Q: What is the target, and where is the site?

A: It is archaeal ribonuclease P protein component 2, part of the enzyme that trims precursor tRNA. The site is a largely helical surface bordered by loops and strands.

Q: The target sequence is MILPSSRHKKRYIYFEVISDEKVFKDEVKKGIYDTALRFLGEDGFSKAGIQIVNDNIIRVDSQYKDTMIAVLSLVRRIGEKQIVINTLKTSGSIKKLAKNEVLKKDGKRFSQ

The starting binder, a nanobody, is EVQLVESGGGLVQAGGSLRLSCVASGIILERSVLAWYRQPPGNERDWVATISSEIPRSADSVKGRFTVSRDNAKNTLYLQMNSLEPEDTATYYCWDLKRQIWGQGTLVTVSS

Backbone model:
């Protein structure tokens, strides 16, 4: 029988990183994963289906979209560097987000 | 057993203020990550603000106008909304990250 439609769907979250210091993409990814694991636990982390698919796009199970946005709002520090992660856009289609990411991506890797 | 109950919504003129409350029962909110979300009519639920260890974060669209806070003695989360605009019209939901539970919502209608 048909399952609730949201259980199988993915959502993509486009975010930007704001910092007074340069923060590398691998540091951002680690910080996001560490924060998600800390606040969701191993069970919640696994159920959320978190995958950072580009430097600035996160894929999650659709029912965890709101959860992941809250988690991103809790990422405040990577090492000694203070950062802010802003959620800019969400979509069920990575193609829509990839257009925006391509237009902005090079500037974000080194400054924010 | 665990419940979050929002209150304080209503009809208000643009430029006005409202204070929303979210009372928790069955848990102690002191060490919880708490958030407000809102769902405008006919739209998806949007993040408004998160508070962790008394440190708040809010969406850019409400920064400077909305303030999230917590009263641990009353086990209550608050959202102070100032300078309300018609686009703030939505059902506002309280949310607890740890338990992934939502309140039932309180409707805020801002008229011009």
């Amino acid at each position: 029988m048909i399952l609730p439609s949201s259980r199988h769907k993915k959502r993509y979250i486009y975010f930007e990183v704001i910092s007074d210091e340069k923060v590398f993409k691998d540091e951002v990814k680690k910080g996001i994963y560490d924060t998600a694991l800390r606040f969701l636990g191993e069970d919640g982390f696994s159920k959320a289906g978190i995958q950072i698919v580009n430097d600035n796009i996160i894929r999650v199970d659709s029912q965890y979209k709101d959860t992941m946005i809250a988690v991103l709002s809790l990422v405040r520090r990577i090492g000694e560097k203070q950062i802010v992660i802003n959620t800019l856009k969400t979509s069920g289609s990575i193609k829509k987000l990839a257009k925006n990411e391509v237009l902005k991506k090079d500037g974000k890797r080194f400054s924010q | 057993e665990v419940q979050l109950v929002e209150s304080g919504g209503g009809l208000v003129q643009a430029g006005g203020s409202l204070r929303l409350s979210c009372v928790a029962s069955g848990i102690i909110l002191e060490r919880s990550v708490l958030a407000w979300y809102r769902q405008p009519p006919g739209n998806e639920r949007d993040w408004v603000a998160t508070i962790s260890s008394e440190i708040p974060r809010s969406a850019d669209s409400v920064k400077g106008r909305f303030t999230v806070s917590r009263d641990n003695a009353k086990n209550t989360l608050y959202l102070q909304m100032n300078s309300l605009e018609p686009e703030d019209t939505a059902t506002y939901y309280c949310w607890d990250l740890k338990r992934q539970i939502w309140g039932q919502g309180t409707l805020v209608t801002v008229s011009s």

How should I read the answers?

A: Structures and binding effects alike are inferred by computation, not observed. Numbering runs sequentially along each chain, without an antibody scheme. Each round edits the binder and is compared with the baseline, the best design so far.

Q: What does the starting interface look like?

A: The binder's CDR loops meet target F39, L74 and their neighbors. Its framework contributes too: E44 forms salt bridges with target R11 and K65, while Y37, R45 and W102 gather around target D66.

Q: The first round pairs V33H with R57Y. What happens?

A: V33 in CDR1 rests against target F39 and L74. R57 in CDR2 touches target S73 and hydrogen-bonds to the backbone of S73 and I85. The pair is predicted to bind worse, and no reliable pose emerges. A polar histidine may suit the greasy patch poorly, but the two edits cannot be separated.

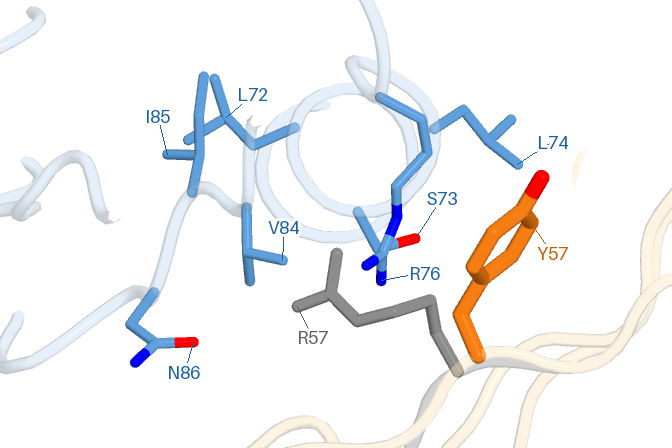
R57Y is shown near target S73, R76 and I85, with the old side chain gray, the new one orange and target residues blue. The close-ups each come from a single predicted structure, whose polar contacts are dashed; a bond that most other predictions lack is treated as absent in the text.

Q: What about L97D?

A: L97 in CDR3 lies against target F39. Predicted affinity falls sharply, and the binder's placement becomes uncertain. Aspartate probably pays to shed water beside an aromatic ring that offers no compensating charge.

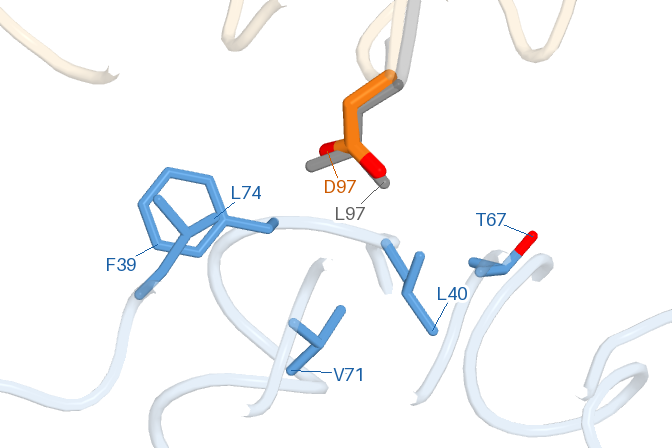
L97D, laid onto the earlier design's pose, is shown with target F39, L40 and L74.

Q: And V33D?

A: This replaces the valine touching target F39 and L74. The variant is predicted to bind far worse, with no dependable pose. A charge likely disrupts a nonpolar contact, which also fits the earlier variant containing histidine here.

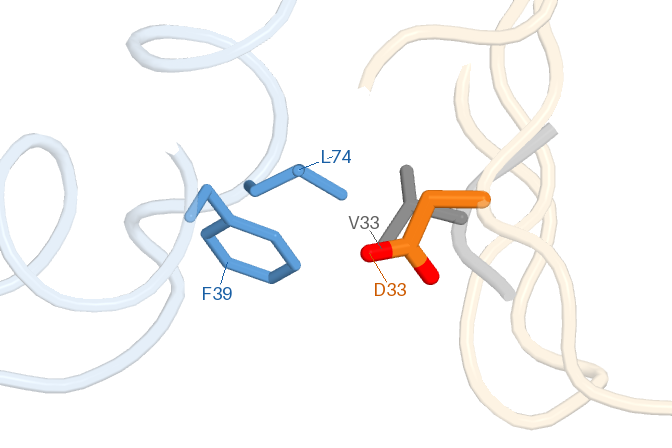
V33D is shown with target F39 and L74.

Q: What does T50V do?

A: T50 in CDR2 hydrogen-bonds to target S73 and touches L74. Predicted affinity drops steeply, and the complex cannot be modelled with confidence. Valine has nearly threonine's shape but lacks its hydroxyl, so the hydrogen bond probably matters.

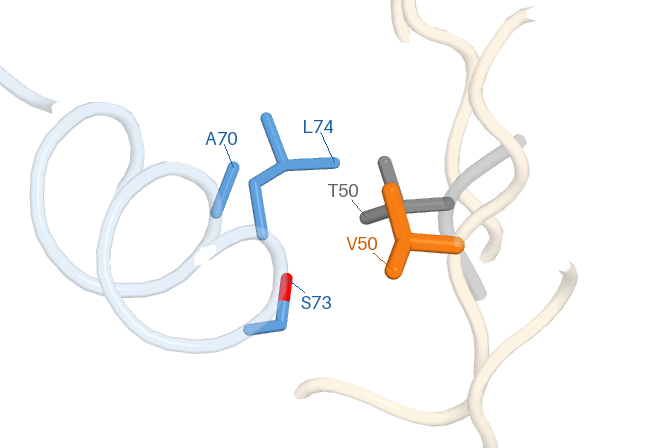
T50V is shown with target A70, S73 and L74.

Q: And T50S, at the same position?

A: Serine keeps the hydroxyl that threonine offers target S73 but drops the methyl group. It too is predicted to bind far worse, without a trustworthy pose. Together, these variants suggest that the position needs both a hydrogen bond and a branched shape to fit against L74.

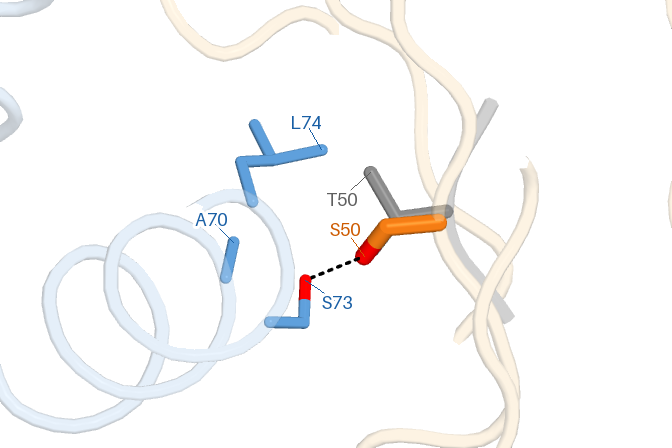
T50S is shown with target A70, S73 and L74.

Q: What comes of S52A with R57K?

A: S52 in CDR2 only grazes target L74, while R57 bonds to the backbone of target S73 and I85. Predicted affinity falls, and the pose is unresolved. Lysine may reproduce arginine's contacts poorly, but this round cannot assign the loss to either edit.

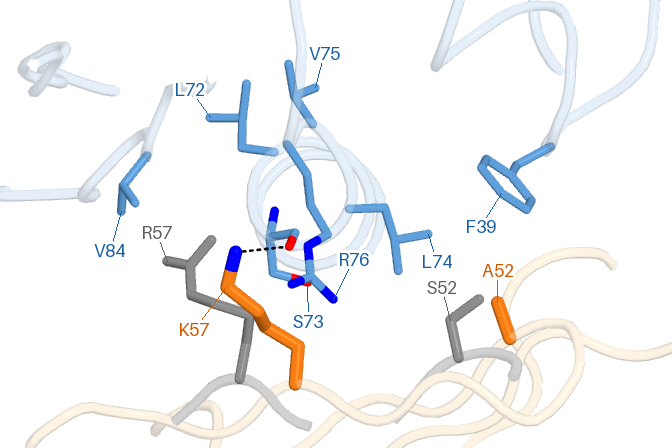
R57K and S52A are shown with target residues including F39, S73, L74 and R76.

Q: How does I55L fare?

A: I55 in CDR2 leans on target R76. The variant is predicted to bind better and becomes the baseline. The backbone of L55 now hydrogen-bonds to R76, binder E54 gains contact and a salt bridge with that arginine, and binder L97 reaches target L40. Moving the side chain's branch away from the backbone may let the loop settle more favorably.

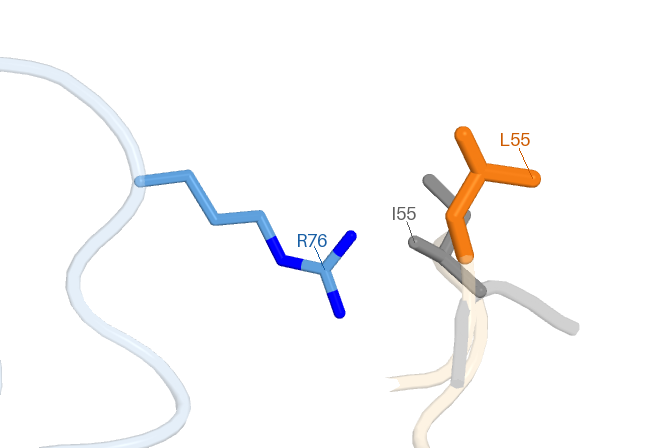
I55L is shown with target R76.

Q: With L55 in place, what about S52Y?

A: The serine just brushes target L74 and R76. Predicted affinity rises, so Y52 joins the baseline. Its ring lies against target F39 and L74, probably covering nonpolar surface that serine leaves open. Binder L55 gains contact with R76, while E54 loses its contact and salt bridge there.

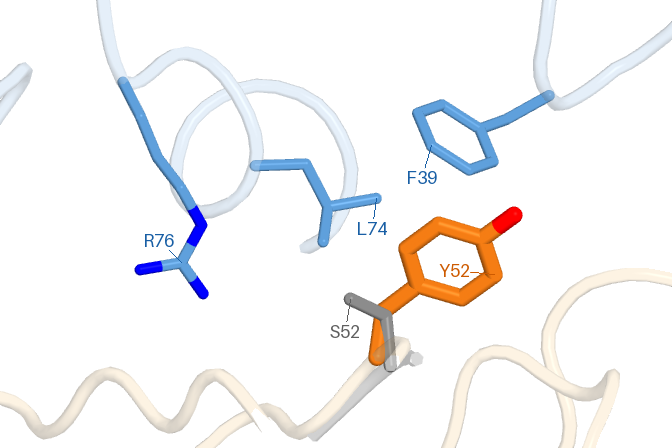
S52Y is shown with target F39, L74 and R76.

Q: What happens with R31T and Q100R together?

A: R31 in CDR1 has no lasting contact with the target. Q100 in CDR3 touches target Y64 and hydrogen-bonds to T67. Predicted affinity is about the same, and the baseline stands. T31 makes no regular contact either, while R100 touches Y64 and T67 and bonds to the backbone of target Q63. One hydrogen bond may simply replace another.

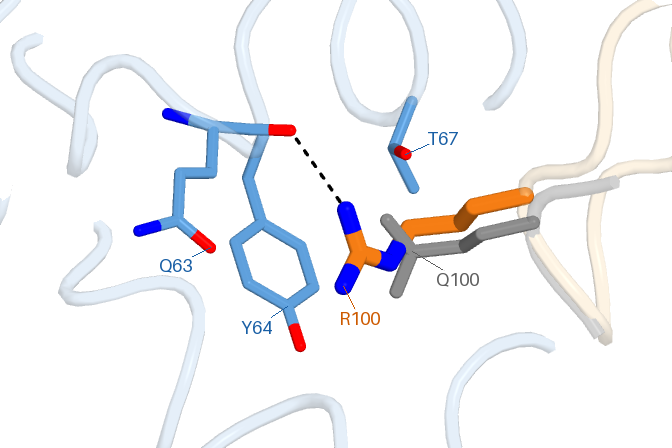
Q100R is shown with target Q63, Y64 and T67.

Q: What about P56I?

A: P56 in CDR2 only skims target R76. The variant is predicted to bind about as well and is not kept. I56 makes no persistent contact, and binder L55 gains contact with target L74 but loses its backbone bond to R76. Those changes may offset each other.

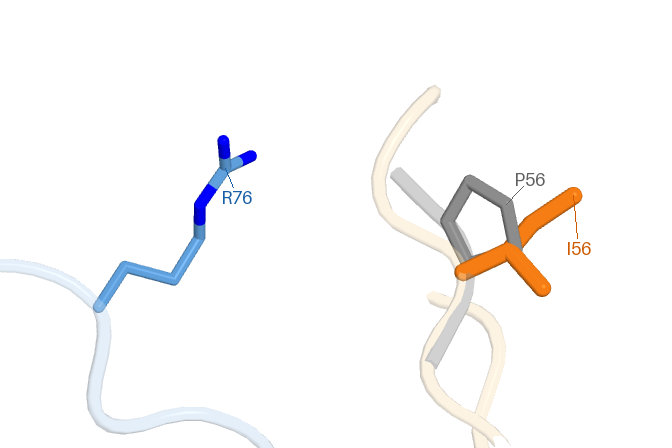
P56I is shown with target R76.

Q: And P56Y?

A: The same proline at the edge of target R76 gives way to an aromatic ring. Predicted affinity falls. Y56 finds no stable partner, and binder L55 again loses its bond to R76, this time with nothing gained. Proline may matter more for shaping the loop than for touching the target.

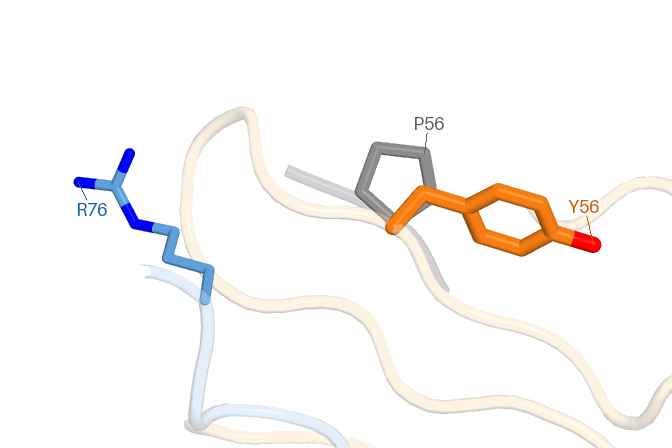
P56Y is shown with target R76.

Q: What does S53E do?

A: S53 in CDR2 makes no consistent target contact. Predicted affinity is essentially unchanged, so serine stays. E53 also lacks a partner, while binder R57 loses its bond to target I85 and sits close to the like-charged R76. An acid near the target's arginines probably offers little unless it pairs with one.

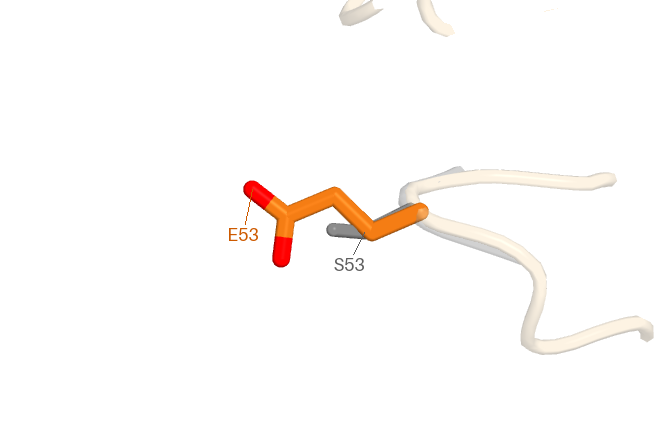
S53E is shown, with no target residue close enough to draw.

Q: How do L29V and L55P fare together?

A: L29 in CDR1 has no regular target contact, while L55 touches target R76 and bonds to it through the backbone. The pair is predicted to bind better, and both edits enter the baseline. V29 still lacks a partner, and P55 keeps the backbone bond. Binder E54 regains contact with R76 and forms salt bridges with target R76 and R77, while binder R57 loses its packing against target S73 and its bond to I85. Proline may hold the loop so that E54 faces the arginines, though neither edit is tested alone.

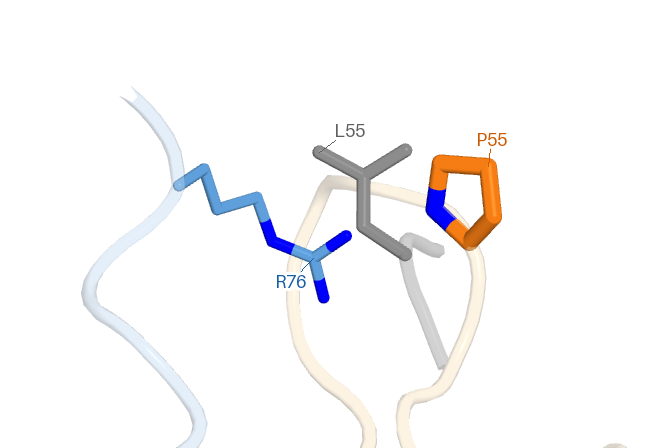
L55P is shown with target R76.

Q: What about E30R?

A: E30 in CDR1 has no sustained contact with the target. Predicted affinity holds roughly level, and the edit is left behind. R30 makes no such contact either, so the reversed charge probably faces solvent.

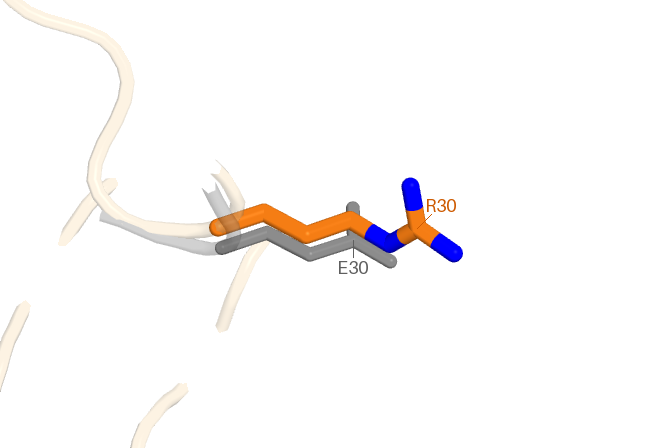
E30R is shown, with no target residue close enough to draw.

Q: And R57L?

A: In this baseline, R57 bonds to the backbone of target S73, V75 and I83 and touches V84 and the like-charged R76. The variant is predicted to bind about equally well, and arginine stays. L57 rests against S73 and V84, binder Y52 recovers contact with target L74, and binder E54 loses its salt bridge to R76. Nonpolar contact and relief from charge repulsion may balance the lost bonds.

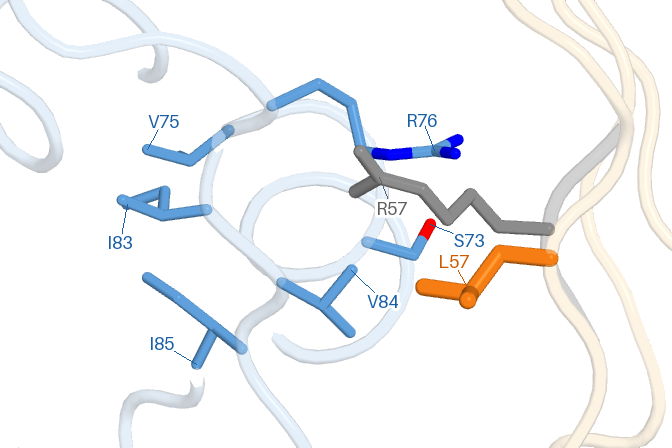
R57L is shown with target residues including S73, R76 and V84.

Q: What does R57K do by itself?

A: It replaces the arginine bonded to target S73, V75 and I83 with another positive residue. Predicted affinity falls. K57 touches S73 and bonds to the backbone of target I85 instead, and binder E54 loses its salt bridge to target R77. Lysine plausibly keeps the cost of a positive charge near the target's arginines without the same hydrogen-bond network, whereas leucine sheds both.

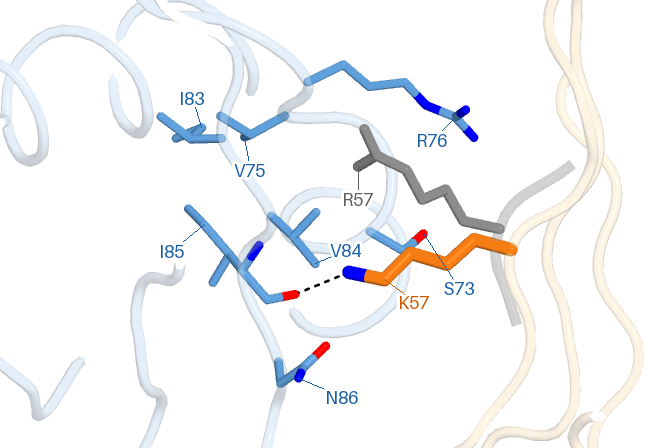
R57K is shown with target residues including S73, V75, I83 and I85.

Q: What about P56L?

A: P56, now following P55, still makes only glancing contact with target R76. The variant is predicted to bind far worse. L56 hardly reaches R76 either. Binder R57 regains its packing against target S73 and its bond to I85, but binder E54 loses its contact with R76 and its salt bridges to R76 and R77. A change in loop shape is the likely cause. Isoleucine is tolerated on an earlier baseline that lacks those bridges, so the cost may depend on both the replacement and its neighbors.

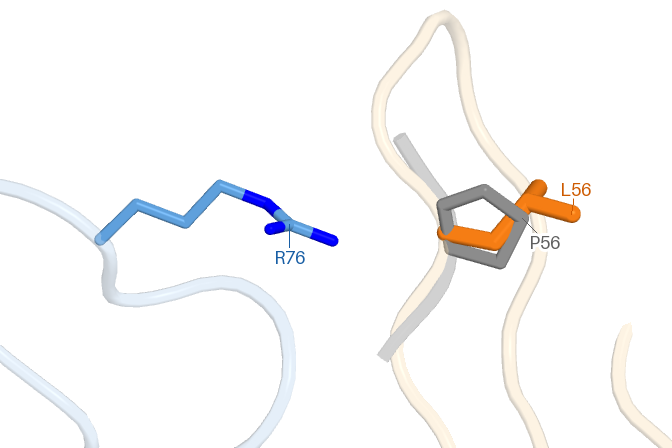
P56L is shown with target R76.

Q: Which design is best overall?

A: The one carrying L29V, S52Y and I55P, the last reached by way of leucine. It is predicted to bind far better than the start, with a confidently modelled interface.

Its sequence is EVQLVESGGGLVQAGGSLRLSCVASGIIVERSVLAWYRQPPGNERDWVATIYSEPPRSADSVKGRFTVSRDNAKNTLYLQMNSLEPEDTATYYCWDLKRQIWGQGTLVTVSS

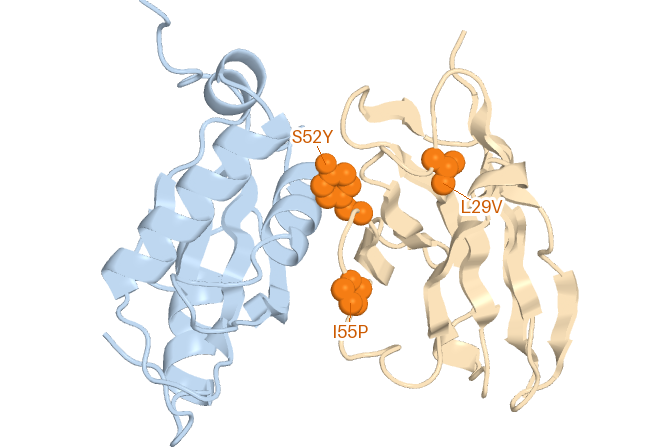
The whole final complex is shown with the target pale blue, the binder pale orange and the side chains that differ from the start as orange spheres.

Q: What does this target want from a binder?

A: The predictions favor nonpolar cover for target F39 and L74, supplied by binder V33, L97 and an aromatic Y52, with threonine at binder position 50 to bond to target S73 and fit against L74. They also favor a CDR2 loop, here with P55 and P56, that presents a backbone hydrogen bond to target R76 and the acidic E54 to R76 and R77. Binder position 57 suits arginine for backbone bonds or leucine for nonpolar contact.

Binder Y37, E44, R45, W47, W95 and W102 hold polar and aromatic contacts along the target's helical face and at R11, though no round tests them. Edits at binder positions 30, 31 and 53, which lack lasting contacts, bring no predicted gain.

The predictions argue against acids at binder positions 33 and 97, valine or serine at 50, lysine at 57, and tyrosine or leucine at 56, where even a residue that scarcely meets the target may position those that do.